# Editing a minibinder against a transglycosylase SLT domain-containing protein

The target is a transglycosylase SLT domain-containing protein from Pseudomonadota.

Target sequence: MAPKPKKKIHSHKDKLTPKSVTAPQKVEVDDTARLKEIRSLVEKNNQSSLPTDLIICQIYMESRFDSNPHNSDSSAKGLMQLLKAPIREMYRIENMQKPRSERLTDEEAFKKADVFHDSPSLLNDAINIQTGTKYLQMLIDKQKKKGASDPISEAYKDYRGLRNGIYYRKIKAMADKLKDNPESMQILRDGVK

Starting binder: MKEIKKDYKDILERLKEMNVGLTEKELFDYAKHQARFFVPDGEISKEELEKRNKEIVKSYLKD

Predicted structure:
């Protein structure tokens, strides 16, 4: 397994910096190419009803498009920064949907969830996006069943653990702009300020 | 500081709703990650942020 580059950091004075041409490989400052790659990954792997542009903005908010961010103080994994608690919740929800004769105990379901979360699978971009968007869809479905007037907004409050709504408002505003300028990294960089 | 306390209360309530059997370390990990987006780098130290996250975890474990 090749080690991931140590880290990808977007400087506060970033895009006005002259580009370096001394590197023999693709230069890390070509963010437009990465945005196109991320768009393709989302289009192919989105397991939710949410728009492609919203998921792209969410990924940028979470990881700055880095598949293995240096986040040593956290168990968060991959592009969507998936934590242990959400993975356990996914497994518990799916377990409760099984016929009673097939259900695991919560403890058994959580062990399976932890095996998945601890595995290298969530560092795979496709699997990471599939998992995170599947979880988002579960939260949306829950809010719809509860009769929420805006299930997507409420699901994002559940996703973040906060009731102030700022996370969703930010990525929604970014996504609305990105729809009009689909290759603009500047929209993403401005949105996370 | 008052806004940070409210945010941590929200996180704690969400963790209780999830009901996923987390250890103290896992609760701290969740709270620390989720709090990252409320406090821009440099407004409080990492040490102060960890202290606040530990207070949330302790409160959750009490009740």
């Amino acid at each position: 397994m090749a080690p991931k580059p140590k880290k990808k950091i977007h400087s506060h004075k970033d895009k006005l910096t002259p580009k370096s041409v001394t590197a023999p490989q693709k230069v890390e400052v070509d963010d437009t190419a990465r945005l196109k790659e991320i768009r393709s990954l989302v289009e192919k792997n989105n397991q939710s009803s949410l728009p492609t542009d919203l998921i792209i903005c969410q990924i940028y908010m979470e990881s700055r498009f880095d598949s293995n961010p240096h986040n040593s103080d956290s168990s968060a994994k991959g592009l969507m920064q998936l934590l242990k608690a959400p993975i356990r919740e996914m497994y518990r929800i799916e377990n409760m949907q099984k016929p009673r004769s097939e259900r695991l105990t919560d403890e058994e379901a959580f062990k399976k969830a932890d095996v998945f979360h601890d595995s290298p699978s969530l560092l795979n971009d496709a699997i990471n996006i599939q998992t995170g968007t599947k979880y988002l869809q579960m939260l949306i479905d829950k809010q719809k069943k509860k009769g929420a007037s805006d299930p997507i907004s409420e699901a994002y409050k559940d996703y973040r653990g906060l009731r102030n709504g700022i996370y969703y408002r930010k990525i929604k505003a970014m996504a609305d702009k990105l729809k009009d300028n689909p290759e603009s990294m500047q929209i993403l960089r401005d949105g996370v300020k | 500081m008052k806004e940070i306390k409210k945010d941590y209360k929200d996180i704690l309530e969400r963790l209780k709703e999830m009901n996923v059997g987390l250890t103290e370390k896992e609760l701290f990990d969740y709270a620390k990650h989720q709090a990252r987006f409320f406090v821009p780098d440099g407004e409080i130290s990492k040490e102060e942020l960890e202290k606040r996250n530990k207070e949330i975890v302790k409160s959750y474990l009490k009740d």

All structures and outcomes here are computed predictions, not laboratory measurements.

## p.Leu27Val + p.Glu43Val + p.Lys51Arg + p.Asn53Ser

This variant is predicted to stabilize the complex and becomes the parent sequence. None of the four positions, spread over helix 2, a loop and helix 3, touches the target consistently. Binder Asn19 gains a backbone hydrogen bond to target Arg92, but any benefit from the edits appears indirect.

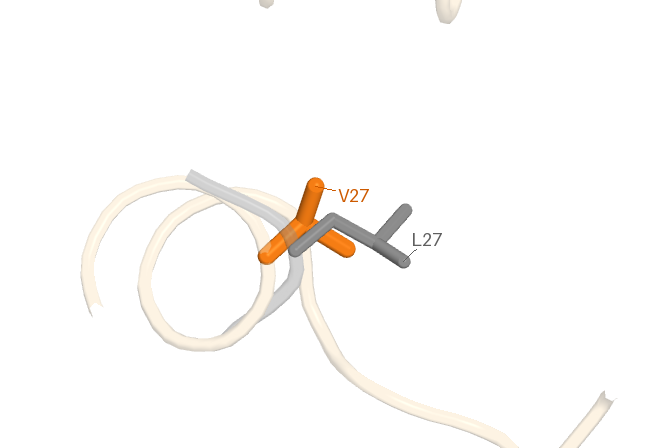
The site of p.Leu27Val, with no target residue near enough to draw; close-ups show old side chains in gray, new ones in orange and target residues in blue. These views use one predicted model apiece and draw its polar contacts as dashes; the text goes by what most predictions agree on, which may be fewer bonds.

## p.Arg14His + p.Glu26Asp + p.Tyr30Trp + p.His33Asn

Predicted affinity falls, and the parent sequence stays. In helix 1, Arg14 forms a salt bridge with target Glu89 and a hydrogen bond with target Tyr135; the shorter, largely neutral histidine makes neither. In helix 2, Asn33 keeps target Leu83 but loses Ser74, Ala76 and Gln81. Asp26 and Trp30 preserve their predecessors' contacts, making positions 14 and 33 the likelier causes.

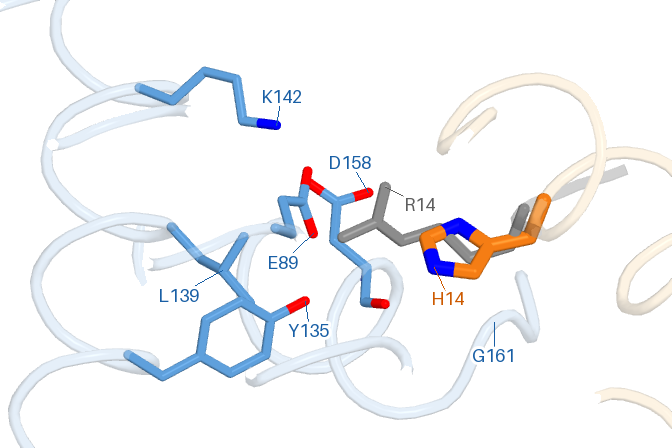
p.Arg14His beside target Glu89, Tyr135 and Asp158.

## p.Met18His + p.Lys46Arg

The predicted effect is negative, so neither edit is kept. Met18, in helix 1, rests against target Ala85, Pro86 and Glu89. Histidine hydrogen-bonds to Glu89 but leaves the other two, while Arg46 in helix 3 gains a salt bridge to target Asp73. The new polar contacts may not repay the lost nonpolar packing.

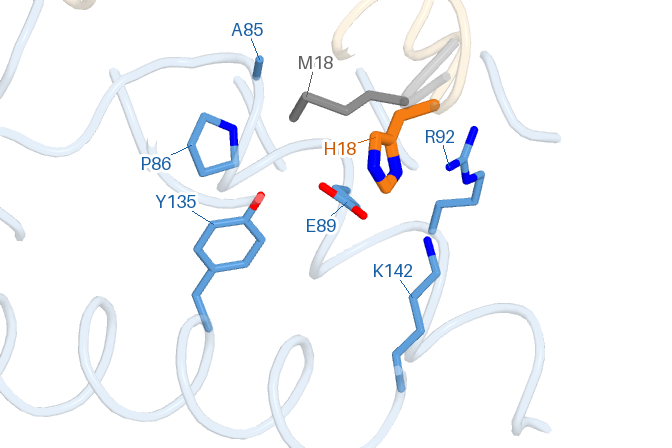
p.Met18His near target Ala85, Pro86 and Glu89.

## p.Phe38Met + p.Ser59Lys

Predicted affinity rises, and both edits enter the parent sequence. Phe38 in helix 2 lies against target Leu162, whereas methionine only grazes Leu162, Asn164 and Ile166. The neighboring binder Phe37 now reaches Leu162 and Ile166, perhaps given room by the flexible side chain. Lys59 in helix 3 has no lasting target contact, though its contribution cannot be separated.

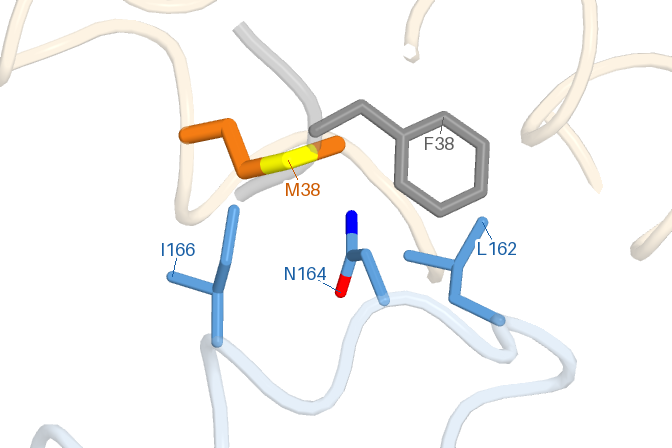
p.Phe38Met near target Leu162, Asn164 and Ile166, with the old binder laid onto the new pose.

## p.Glu26Ser + p.Arg36Met

These helix 2 edits are predicted to destabilize the complex greatly and are discarded. Glu26 both packs and forms a salt bridge with target Lys84; serine, short and uncharged, does neither. Arg36 only brushes target Asn71 and Ser74 before methionine replaces it, so the lost charge pair is the more plausible cause.

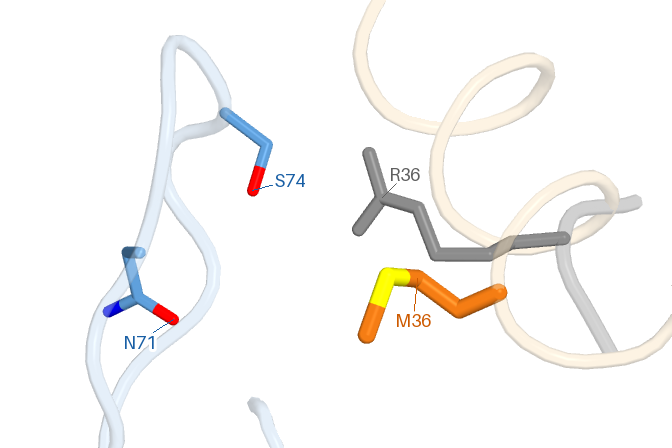
p.Arg36Met near target Asn71 and Ser74.

## p.Ile11His + p.Met18Phe + p.Arg36Asp + p.Pro40Gln

Predicted affinity is essentially unchanged, and the parent sequence stands. In helix 1, His11 trades a backbone hydrogen bond with target Gly161 for a bond to the backbone of target Arg160. Phe18 still covers target Ala85 and Glu89. Asp36 makes no lasting contact, and Gln40 gains a hydrogen bond to target Arg64. Gains may offset losses, but Arg36 appears dispensable here.

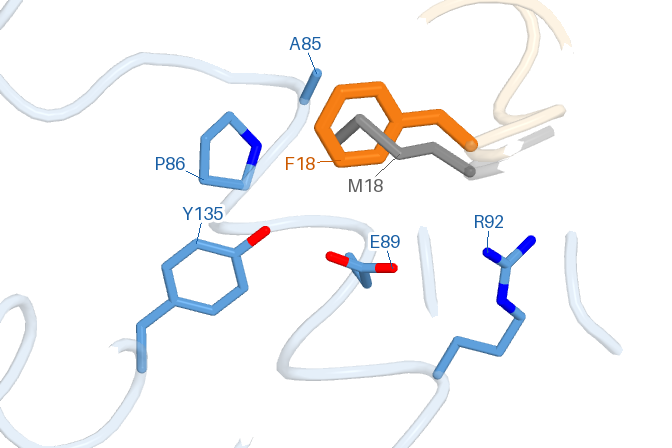
p.Met18Phe near target Ala85, Pro86 and Glu89.

## p.Lys25Asp + p.Leu49Arg

The predicted effect is negative, and the pair is dropped. Neither position, in helices 2 and 3 respectively, holds a target contact before or after. Binder Asp10 loses target Arg163 while other packing appears, so the contacts offer no clear explanation.

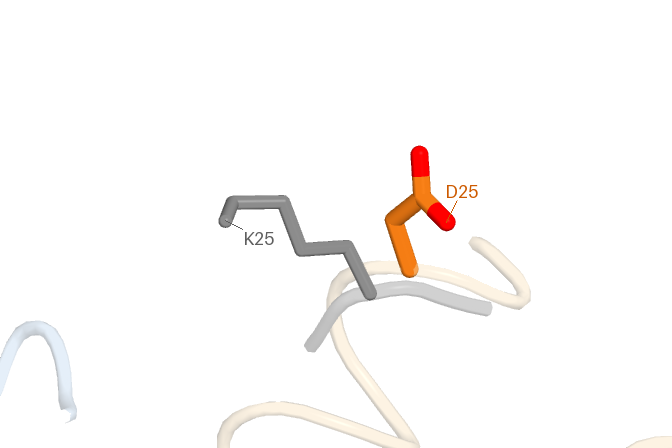
The site of p.Lys25Asp, with no target residue near enough to draw.

## p.Glu3Ala + p.Lys6Arg

Predicted affinity falls, leaving the parent sequence in place. Both positions lie early in helix 1 and make no regular target contact. Binder Phe37 loses target Leu162 and Ile166, but how these edits would cause that is unclear.

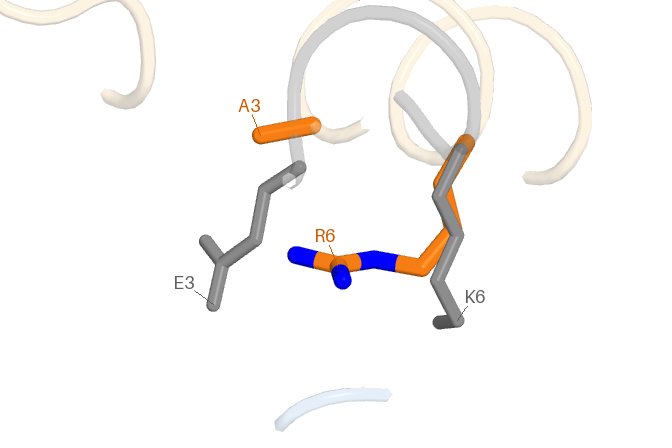
The sites of p.Glu3Ala + p.Lys6Arg, with the old binder laid onto the new pose and no target residue near enough to draw.

## p.Arg14Lys + p.Phe37Ile

The predicted effect is strongly negative, and neither edit survives. Lys14 keeps the positive charge but pairs with target Asp158, giving up Glu89 and Tyr135. This suggests that arginine's reach and branched hydrogen-bonding group matter beyond its charge. Ile37 retains target Met61 and Tyr167 and adds Arg160, but loses Leu162, Ile166 and Lys170. Either edit could contribute.

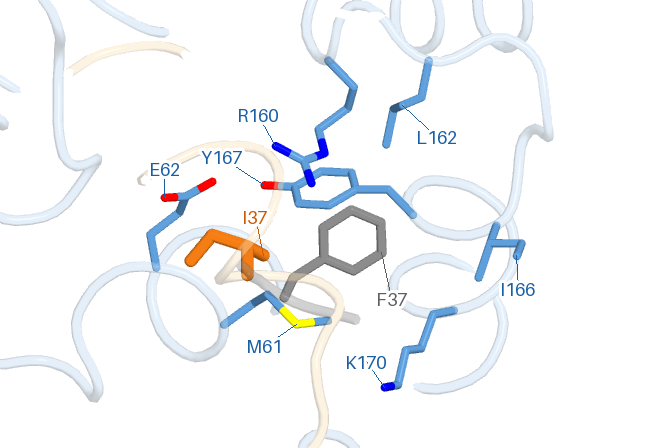
p.Phe37Ile near target Met61, Leu162, Ile166 and Tyr167.

## p.Asp7Glu + p.Glu17Asp + p.Phe37Leu + p.Asp41Ala

The predicted effect is neutral, so the parent sequence is retained. Glu7 preserves the contacts with target Leu162 and Asn164. The shorter Asp17 loses the salt bridge to target Lys142, but also escapes the like charge of target Asp158. Ala41 gives up a salt bridge to target Lys170, and Leu37 keeps only target Met61 and Tyr167. Neither bridge, nor the aromatic ring at 37, seems essential in this combination.

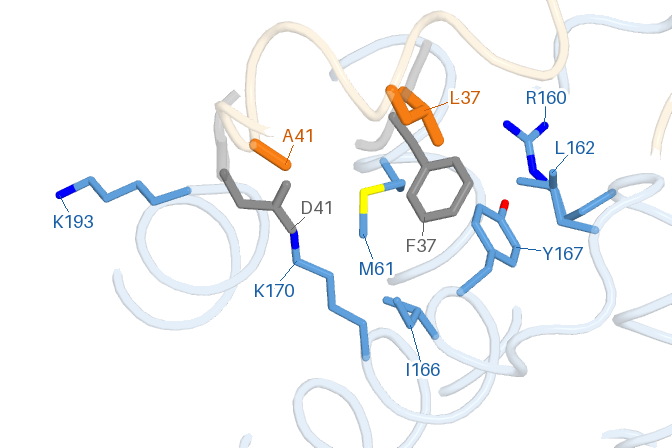
p.Phe37Leu + p.Asp41Ala near target Met61, Tyr167, Lys170 and Lys193.

## p.Asp7Ser + p.Arg14Asn

This helix 1 pair is predicted to destabilize the complex and is set aside. Ser7 loses the hydrogen bond to target Asn164 and scarcely reaches Leu162. Asn14 still bonds to the backbone of target Asp158 but misses Glu89 and Tyr135, as histidine and lysine do. That recurring loss points to Arg14, although it is never edited alone.

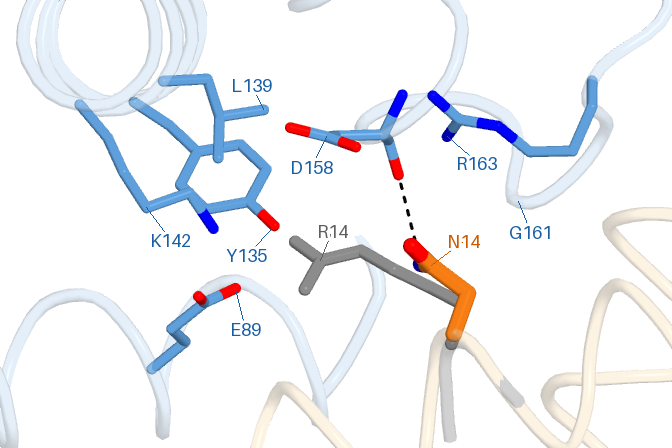
p.Arg14Asn beside target Glu89, Tyr135, Asp158 and Gly161.

## p.Ile11Thr + p.Tyr30Asp

Predicted affinity falls sharply, and the variant is rejected. Thr11 keeps the contacts with target Gly161 and Leu162. Asp30 leaves target Ala85, against which the tyrosine rests, and instead hydrogen-bonds to target Ser75 and touches Leu83. A charge may sit poorly on this nonpolar patch, and binder Glu26 also stops packing against target Lys84.

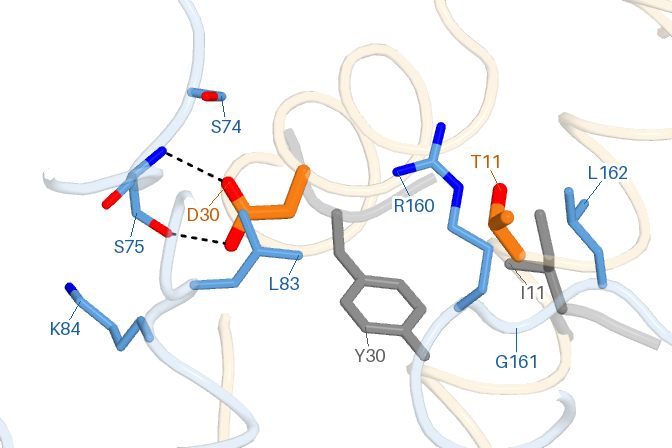
p.Tyr30Asp + p.Ile11Thr near target Ser75, Leu83, Gly161 and Leu162.

## p.Ile11Val + p.Met38Trp

The predicted effect is negative, so the parent sequence is unchanged. Val11 reproduces the contacts of isoleucine. Trp38 settles against target Leu162, while binder Phe37 loses Leu162 and Ile166. With a large ring back at 38, crowding is a possible explanation, though the smaller valine may also cost something.

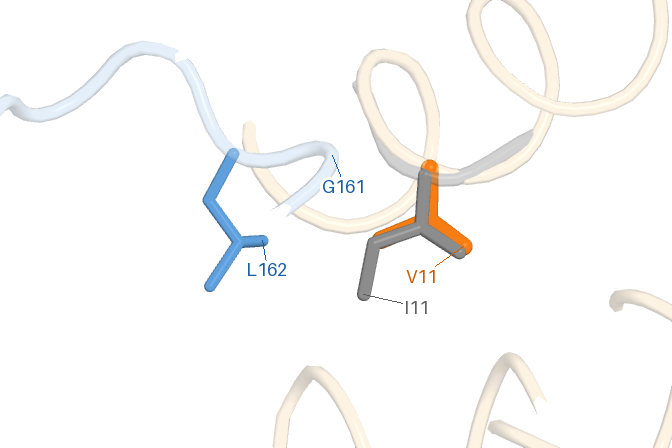
p.Ile11Val beside target Gly161 and Leu162.

## p.Glu17Tyr + p.Asn19His + p.Val20Glu + p.Phe37Leu

These edits are predicted to destabilize the complex severely and are not kept. No reliable binding arrangement emerges, so the new contacts are unknown. In the parent sequence, loop residue Val20 nestles among target Ala85, Arg88, Glu89 and Phe110, where a glutamate might be partly buried beside a like charge. That is only a suspicion, since Glu17 (paired with target Lys142), Asn19 (bonded to target Arg92) and Phe37 also change.

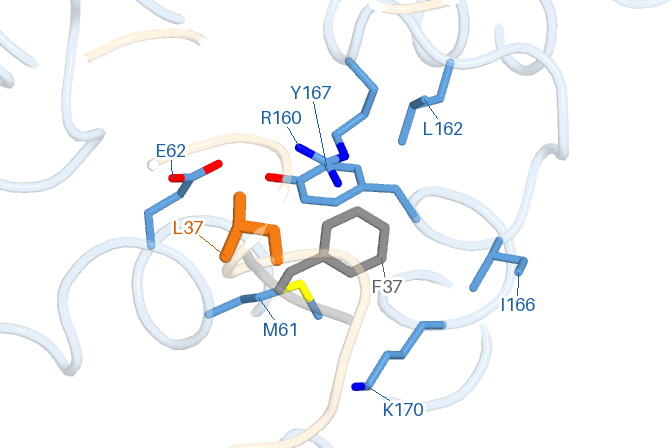
p.Phe37Leu with target Met61, Leu162, Ile166 and Tyr167.

## p.Tyr8Phe + p.Thr23Asn

Predicted affinity rises, and this variant becomes the parent sequence. Neither position 8 in helix 1 nor position 23 in the following loop engages the target. Binder His33 switches its hydrogen bond from target Glu62 to Ser74, and binder Arg36 pairs with Glu62. Similar shifts accompany p.Ile11Val + p.Met38Trp, so they alone do not explain the gain.

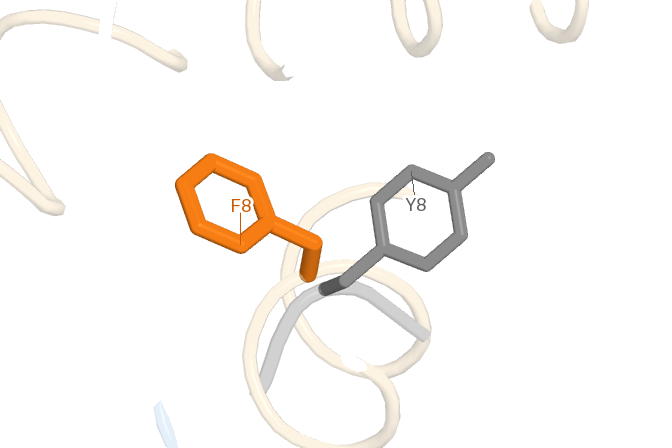
The site of p.Tyr8Phe, with no target residue near enough to draw.

## p.Ile11Met + p.Asn19Trp + p.His33Thr + p.Arg36His

The predicted effect is strongly negative, and all four edits are discarded. Met11 loses the backbone hydrogen bond to target Gly161, and Trp19 packs against target Arg92 instead of bonding to it. Thr33 gains a backbone bond to target Arg160 but, like asparagine, loses target Ser74, Ala76 and Gln81. His36 drops the salt bridge to target Glu62. These losses probably accumulate.

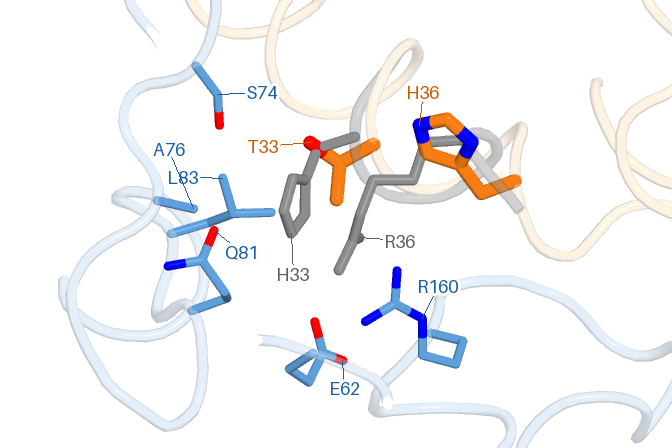
p.His33Thr + p.Arg36His near target Glu62, Ser74, Gln81 and Leu83.

## p.Val43Lys + p.Lys46Glu + p.Leu49Tyr + p.Arg51Lys

Predicted affinity falls, and the parent sequence is kept. These positions, in helix 3 and the preceding loop, have no persistent target contacts in either form. Binder Asp41 loses its salt bridge to target Lys170, but that bridge appears dispensable in an earlier variant, leaving the result unexplained.

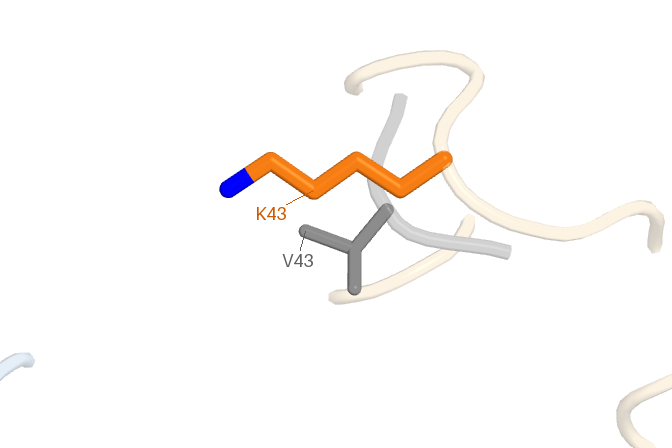
The site of p.Val43Lys, with no target residue near enough to draw.

## The final design and what the target favors

The best design carries p.Tyr8Phe + p.Thr23Asn + p.Leu27Val + p.Phe38Met + p.Glu43Val + p.Lys51Arg + p.Asn53Ser + p.Ser59Lys. Its predicted affinity is far above that of the starting binder, and its interface is modelled with confidence.

Final binder: MKEIKKDFKDILERLKEMNVGLNEKEVFDYAKHQARFMVPDGVISKEELERRSKEIVKKYLKD

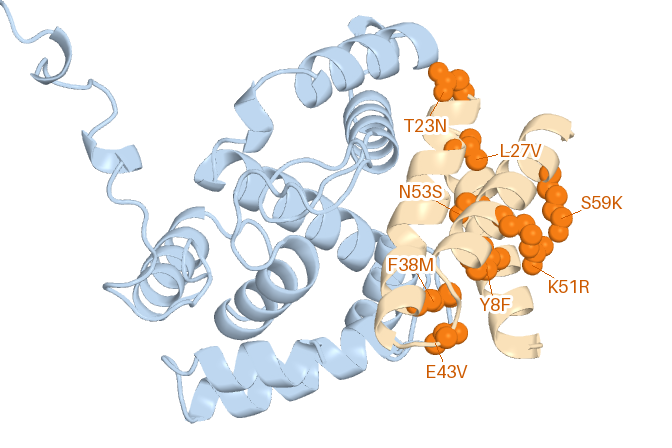
The final complex, with the target in pale blue, the binder in pale orange and side chains that differ from the start as orange spheres.

The predictions favor preserving the interface formed by binder helices 1 and 2 and their connecting loop, though grouped edits make each assignment an inference. Position 14 favors arginine, reaching target Glu89 and Tyr135, and position 26 an acid facing target Lys84. Nonpolar or aromatic side chains suit positions 18, 20 and 30 around target Ala85. Histidine at 33 spans target Ser74, Ala76, Gln81 and Leu83, while Ile11 and the unedited Gln34 hold the target backbone from Tyr159 to Gly161. Position 37 suits phenylalanine, or possibly leucine, against target Met61 and Tyr167, with flexible methionine beside it at 38.

The predictions discourage replacing Arg14, shrinking His33, removing the charge at 26, and placing acids at 20 or 30. A new polar contact is not necessarily worth the packing it displaces, and positions away from the target can shift predicted affinity in either direction.